The surface that this nanobody covered on YqfC, a sporulation protein from Eubacterium, was made of beta strands and their adjoining loops. It presented isoleucine and tyrosine side chains among charged and polar neighbours.

Target sequence: MFNVDNEYDIPRDVINNECLCQITGRREVIVENYKRIKNISEEEIEVICKKYNIRVMGEKLIISYYNSDTMVIGGCVNEVLFC

Starting nanobody: QVQLVESGGGLVQPGGSLRLSCAASGFTDSKAVMTWVRQAPGKGPEWIAVINGDGNVLRTDSTKGRFTISRDNAKNTLYLQMTSLKPEDTALYYCAKQSLDRYGNPVQYRGPGTQVTVSS

In silico complex, binder last:
Amino acid sequence: MFNVDNEYDIPRDVINNECLCQITGRREVIVENYKRIKNISEEEIEVICKKYNIRVMGEKLIISYYNSDTMVIGGCVNEVLFC
Amino acid sequence: QVQLVESGGGLVQPGGSLRLSCAASGFTDSKAVMTWVRQAPGKGPEWIAVINGDGNVLRTDSTKGRFTISRDNAKNTLYLQMTSLKPEDTALYYCAKQSLDRYGNPVQYRGPGTQVTVSS
Repeated sequence: MFNVDNEYDIPRDVINNECLCQITGRREVIVENYKRIKNISEEEIEVICKKYNIRVMGEKLIISYYNSDTMVIGGCVNEVLFC
Repeated sequence: QVQLVESGGGLVQPGGSLRLSCAASGFTDSKAVMTWVRQAPGKGPEWIAVINGDGNVLRTDSTKGRFTISRDNAKNTLYLQMTSLKPEDTALYYCAKQSLDRYGNPVQYRGPGTQVTVSS
């Protein structure tokens, strides 16, 4: 996990150019630095990043939490695609 | 018990406006992620807007900015302001709260919905 107190050497503008995607088992996908959302359903949640989209496909998907930078997707995750 | 009750639907001419309300009870979590969903005859559910407890909104492109979601945490009420309504907006509109059960499995709470019919 990145710490905003510079425990990592990646500049903030590089972080803002990429989405960060953490997959925990088949139950949770955390997306950071997303810009918008394209599609939301129980079978597909697609978020728009700066250079690509991340499409999370599965069953009974929910958005359990989000703020302006971070989205937590739960449910039964079958596939995570960069597209 | 979680209860969600929608109101404000009805018959409206194309180009008209409606404001839907979703009265929530049985939970006090002002941080809950809430959604508006519509379901037209013969189609699957379409999630049209999401709002979190801080008032941040996620919208899909399907309504092209014609719909505005908001919440009033003091009244525990969610709103959907719809403008420039089109016949393809005809659907049952309901609000939903998504939660997890004790095993981490998704559980959805939804209301019975309110019918919006856009017709000449």

All structures, and every gain or loss in binding, came from computation and were never checked by experiment.

At the start, binder CDR1 and CDR2 gathered around target Y66, the framework touched target I40, and CDR3 lay against target I62. Each candidate mutated the working design, meaning the best nanobody up to that point, and was compared with it.

## Candidate 1: V33I and N52V

Together, V33I in CDR1 and N52V in CDR2 made a far poorer predicted binder. Both original residues had rested against target Y66, and binder N52 also hydrogen-bonded to it. The mutant had no reliable modelled placement, and this pairing could not separate the effects of the mutations.

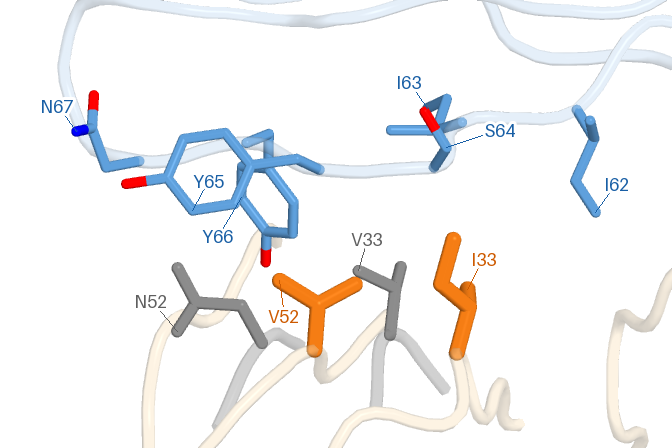
V33I and N52V near target Y65, Y66 and N67, with old side chains in gray, new ones in orange and target residues in blue. The close-ups each come from a single predicted structure, whose polar contacts are dashed; some don't hold up in repeat predictions, and the text doesn't count them.

## Candidate 2: Q98Y

Q98Y, in CDR3, ranked worse. The glutamine had leaned on target I62. Tyrosine may have been too bulky there, but the mutant complex was too uncertain to show this.

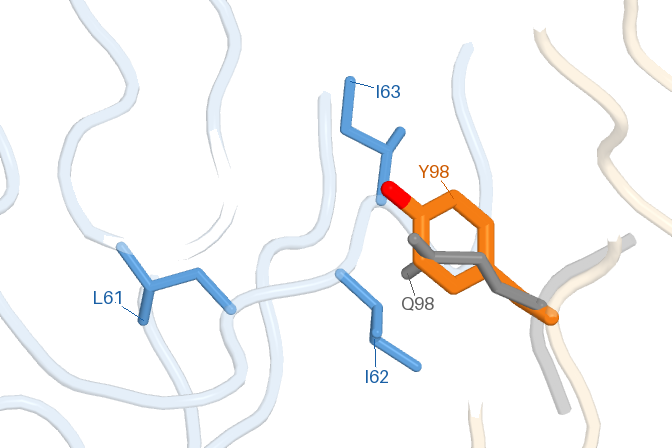
Q98Y beside target L61, I62 and I63.

## Candidate 3: Q98H

Q98H, at the same position, was predicted to boost binding. Histidine kept the contact with target I62 and added a hydrogen bond to the backbone of target I63. Elsewhere, binder V33 and W47 gained contact with target I63, and binder Q108 with target I62. A compact polar ring plausibly suited a strand offering both a hydrophobic side chain and an available backbone group. Q98H entered the working design.

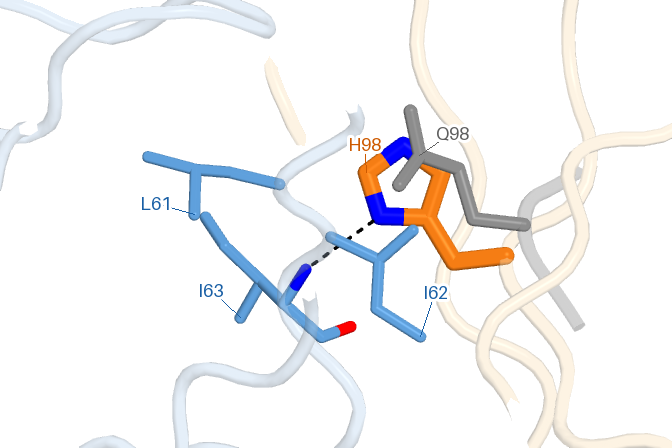
Q98H beside target L61, I62 and I63.

## Candidate 4: N52V

With N52V alone, predicted affinity fell sharply. Binder N52 had lain against target Y66, hydrogen-bonding to it through its own backbone and to the tyrosine's backbone through its side chain. Valine has no polar group for the latter bond, which may explain why no dependable complex emerged.

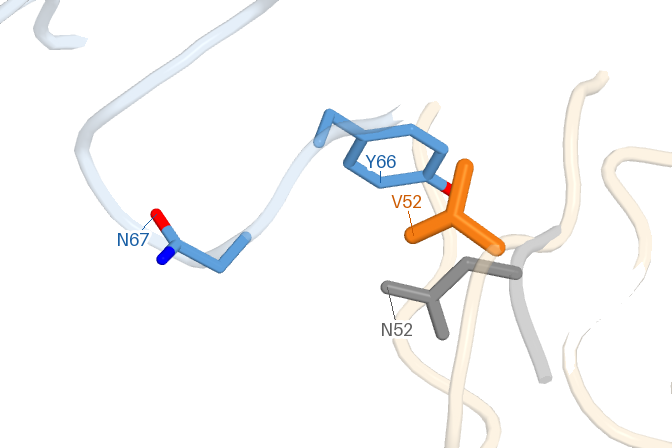
N52V overlaid on the earlier design's pose, near target Y66 and N67.

## Candidate 5: V33L

The CDR1 mutation V33L underperformed badly in silico. Valine had nestled against target I63 and Y66, whereas the leucine variant could not be placed with confidence. Both residues are hydrophobic, so size or shape was the likelier problem.

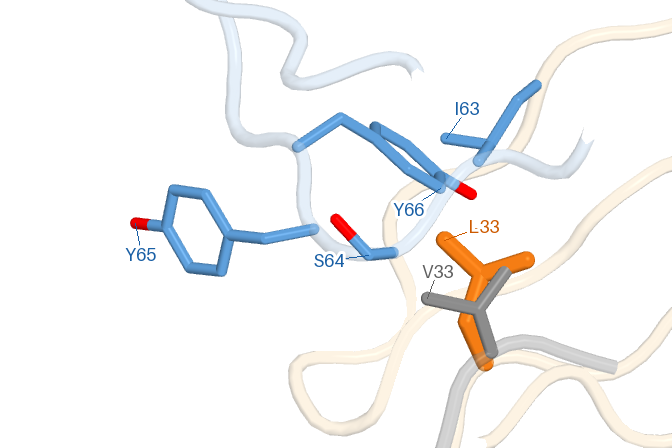
V33L superimposed on the earlier design's pose, with target I63, S64, Y65 and Y66.

## Candidate 6: P106Y

P106Y, in CDR3, produced a better predicted binder. Proline had touched target I62, G74 and G75. Tyrosine gave up target G75 but extended to target R27, E28 and S64, forming a hydrogen bond with the glutamate. Its broad ring and polar tip apparently outweighed the loss of a hydrogen bond between binder N105 and target R27. P106Y was carried forward with Q98H.

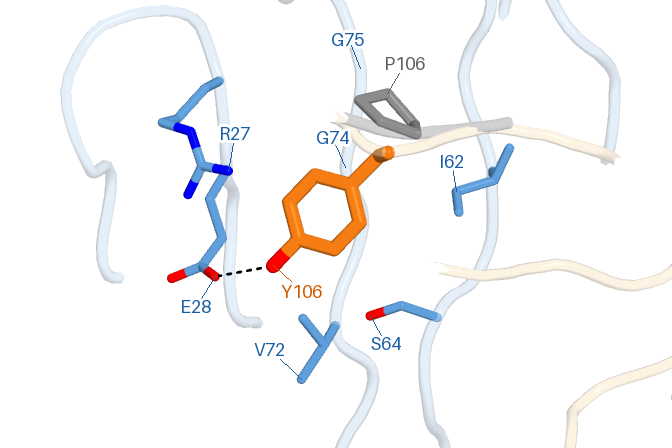
P106Y among target R27, E28, I62, S64, G74 and G75.

## Candidate 7: L100D

Predicted affinity dropped steeply with L100D in CDR3. The leucine had only grazed target R27, and the mutant had no convincing bound arrangement, so the contacts did not explain the loss. Placing an acid near an arginine did not guarantee a useful salt bridge.

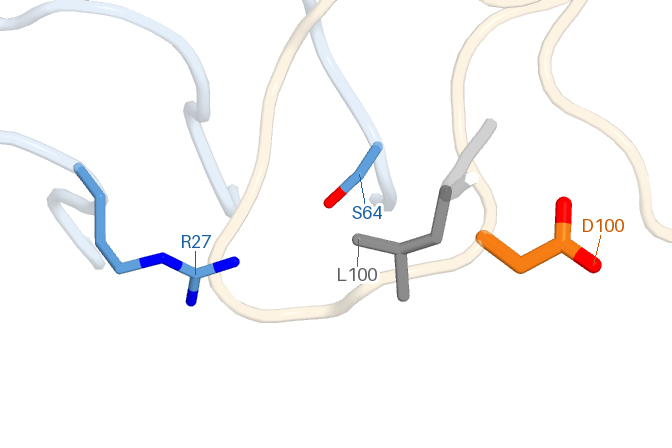
L100D overlaid on the earlier design's pose, near target R27 and S64.

## Candidate 8: G104W

G104W ranked far worse. The backbone of this CDR3 glycine had hydrogen-bonded to target R27, but with tryptophan the binder's placement became uncertain. Glycine permits backbone angles that other residues resist, so the substitution may have distorted the loop.

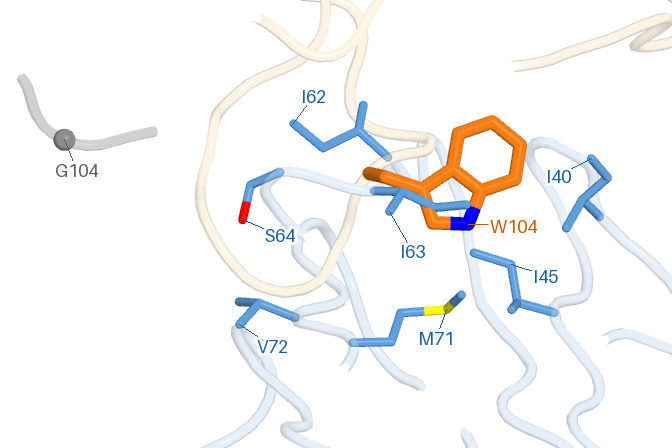
G104W laid onto the earlier design's pose, with target I40, I45, I62, I63 and M71.

## Candidate 9: Q108F

Q108F, also in CDR3, was predicted to diminish binding. Glutamine had hydrogen-bonded to target E42 and touched target I62. Phenylalanine contacted both but could not make the bond, and binder W47 lost contact with target L61. A nonpolar ring seemed a poor partner for the carboxylate.

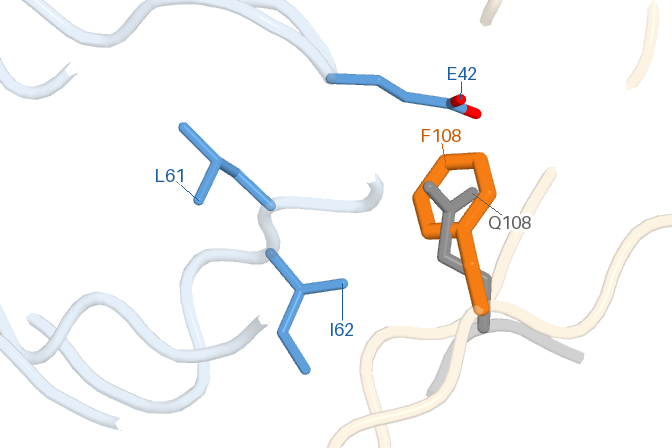
Q108F beside target E42, L61 and I62.

## Candidate 10: V33R

V33R gave a much poorer predicted binder. It replaced a small hydrophobic CDR1 residue against target Y66 with a long, charged one, and no trustworthy complex resulted. As with leucine, a shortage of room was a plausible cause, perhaps compounded by the charge.

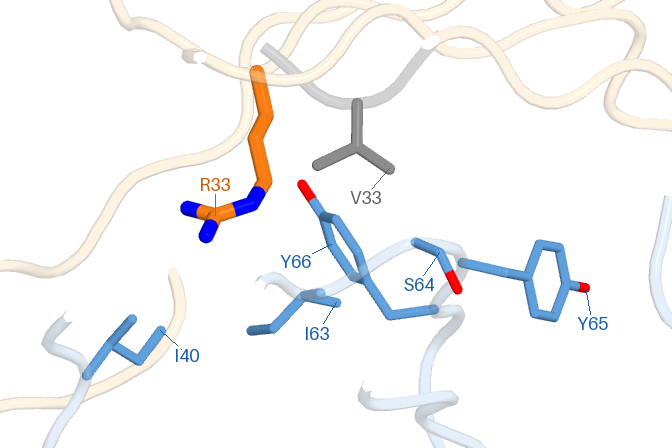
V33R near target I40, I63 and Y66.

## Candidate 11: H98Y and Y106D

Combining H98Y and Y106D in CDR3 lowered predicted affinity greatly. These mutations removed the side chains that hydrogen-bonded to the backbone of target I63 and to target E28, leaving the binding mode unresolved. Aspartate might have repelled that glutamate, but tyrosine at binder position 98 had already fared poorly, so neither mutation could take sole blame.

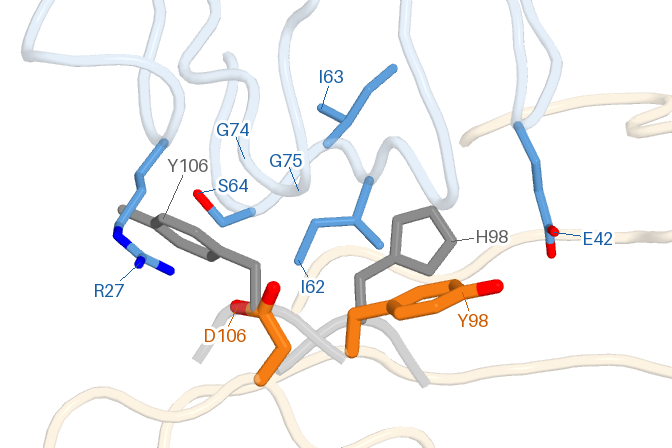
H98Y and Y106D with target R27, E42, I62, I63 and S64.

## Candidate 12: N52V and N105W

N52V in CDR2, paired with N105W in CDR3, ranked far below the working design. Binder N52 had been hydrogen-bonded to target Y66, while binder N105 merely brushed target R27. The mutant could not be positioned reliably. N52V had been very costly alone, so the tryptophan's effect remained unknown.

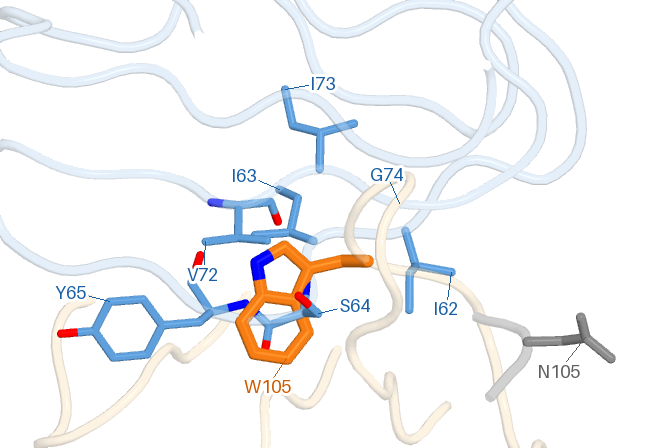
N105W superimposed on the earlier design's pose, near target I62, S64, V72 and G74.

## Candidate 13: Y106T

Y106T underperformed by a wide margin in silico. Of the tyrosine's partners, threonine retained only target I62, and the hydrogen bond to target E28 disappeared. Binder Q108 also slipped away from target I62. Threonine still offered a hydroxyl, but evidently lacked the reach to span this patch.

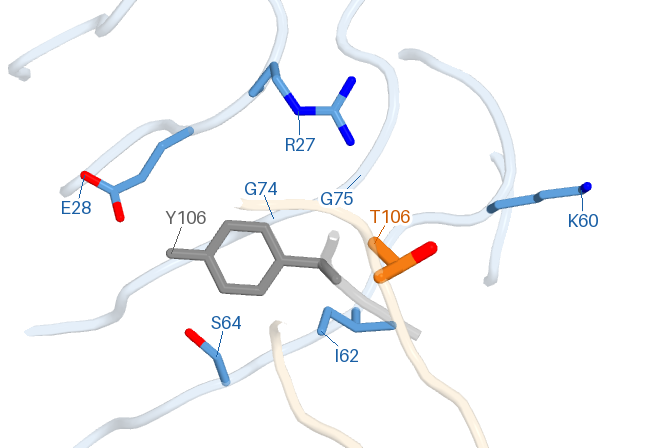
Y106T among target R27, E28, I62, S64 and G74.

## Candidate 14: V50W

The CDR2 mutation V50W was predicted to diminish binding severely. Valine had sat against target Y66 while its backbone hydrogen-bonded to that residue. The mutant yielded no clear bound structure, possibly because the large indole crowded this arrangement.

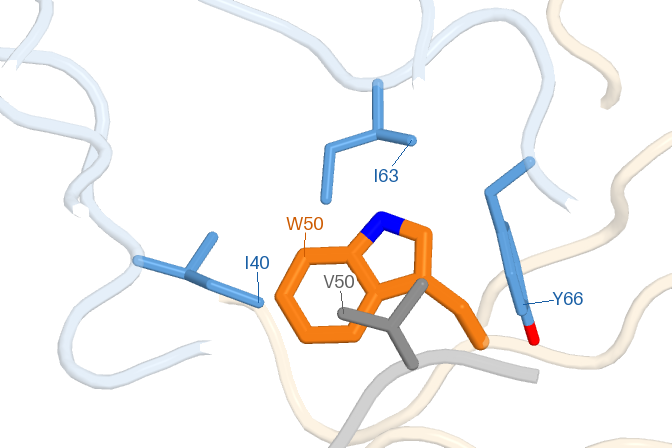
V50W near target I40, I63 and Y66.

## Candidate 15: H98W

With H98W, the nanobody ranked far worse. Tryptophan still touched target I62 but lost the histidine's packing and hydrogen bond with target I63. New contacts from binder V33, N56 and L58 to target S64, Y66 and I40, respectively, did not compensate. Like tyrosine, it may have been too large to sit as histidine did.

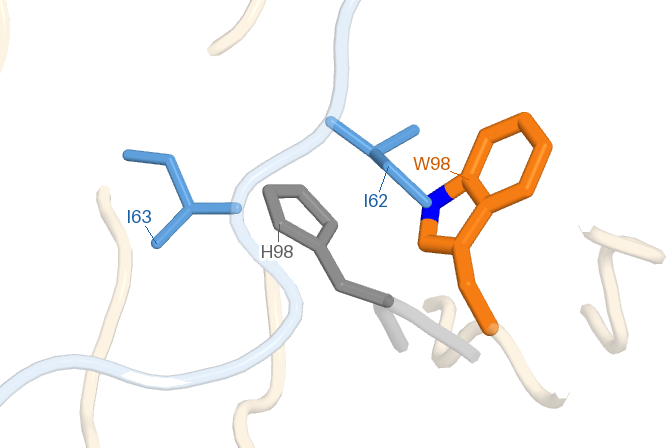
H98W beside target I62 and I63.

## Candidate 16: D29F and S99T

D29F in CDR1 and S99T in CDR3 together outperformed the working design in silico. Binder position 29 had no consistent target contact before or after, and position 99 only skimmed target I62 in either form. Binder W47 gained contact with target I45, hinting at an indirect effect, but the mutated residues' own contacts did not explain the gain. Both mutations were kept, with neither credited individually.

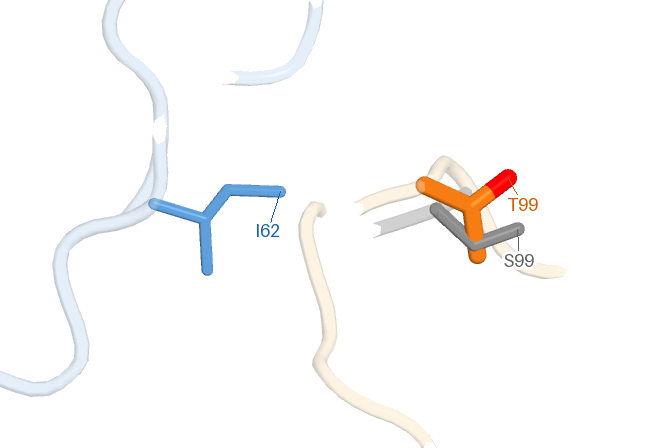
S99T next to target I62.

## Candidate 17: V33L

Tried on the updated working design, V33L was again a far poorer predicted binder. Valine had still rested on target Y66, and leucine once more left the complex ill-defined. The repeat supported the idea of a tight space.

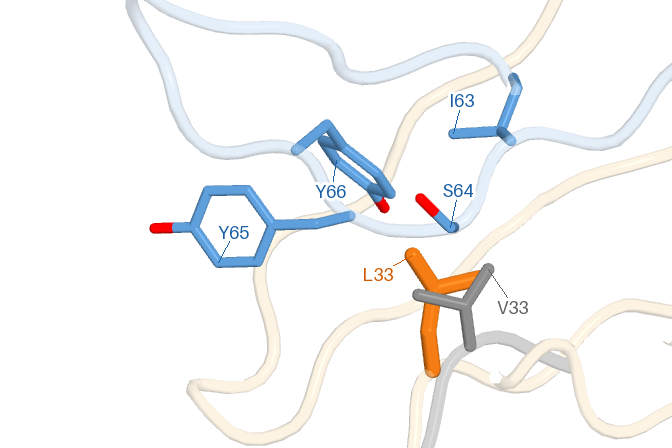
V33L with target I63, S64, Y65 and Y66.

## Candidate 18: V50Y and Q108N

When V50Y in CDR2 was combined with Q108N in CDR3, predicted affinity fell heavily. The new tyrosine kept valine's interactions with target Y66 and also reached target I40 and I63. The shorter asparagine, however, lost the hydrogen bond to target E42 and the contact with target I62, while binder W47 parted from target I45, L61 and I62. Crowding by the tyrosine, the asparagine's limited reach or both could have been responsible.

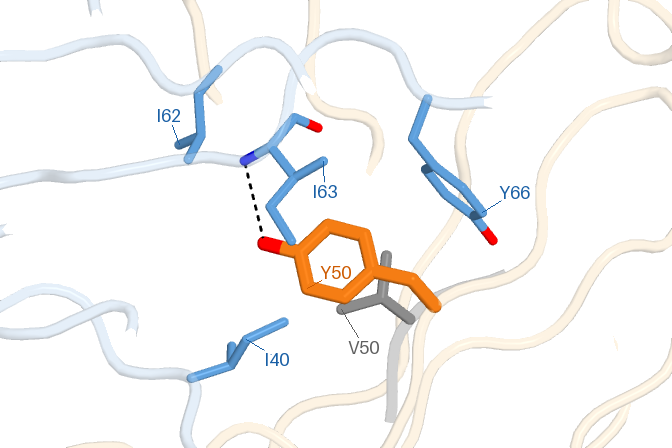
V50Y among target I40, I62, I63 and Y66.

## Candidate 19: Y106S

Y106S ranked much worse. Serine touched target I62 and G74 and hydrogen-bonded to the backbone of target G75, but lost target R27, E28 and S64. As with threonine, a small polar side chain appeared unable to replace the ring's coverage.

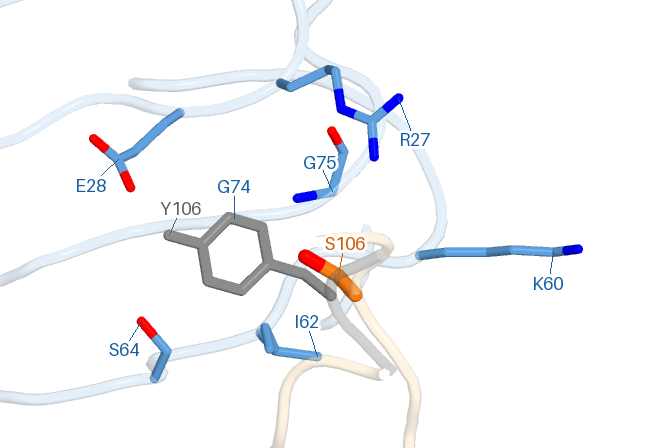
Y106S with target R27, E28, I62, S64, G74 and G75.

## The resulting design

The best design carried D29F, Q98H, S99T and P106Y. It was a far better predicted binder than the start, with a confidently modelled interface.

Final nanobody: QVQLVESGGGLVQPGGSLRLSCAASGFTFSKAVMTWVRQAPGKGPEWIAVINGDGNVLRTDSTKGRFTISRDNAKNTLYLQMTSLKPEDTALYYCAKHTLDRYGNYVQYRGPGTQVTVSS

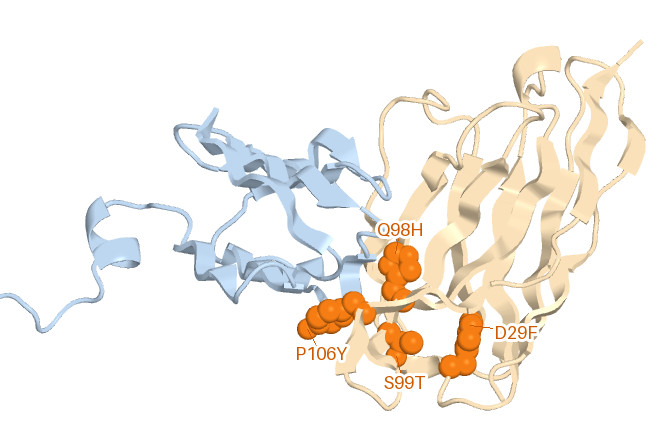
The whole final complex, with the target in pale blue, the binder in pale orange and side chains that differ from the start as orange spheres.

## What the predictions favored

Around target Y66, the predictions favored compact binder residues: valines at positions 33 and 50 and a hydrogen-bonding asparagine at 52. Framework W47, never varied, covered a largely hydrophobic patch including target I40, I45, I62 and I63.

Around target I62, they favored CDR3 side chains that combined packing with a hydrogen bond. Binder H98 bonded to the backbone of target I63, binder Y106 to target E28, and binder Q108 to target E42. Binder F29 and T99 were supported only as a pair.

The binder changes to avoid, by these predictions, were added bulk at 33, 50 or 104, valine at 52, rings larger than histidine at 98, aspartate at 100, small residues at 106, and replacements at 108 that gave up the hydrogen bond to target E42.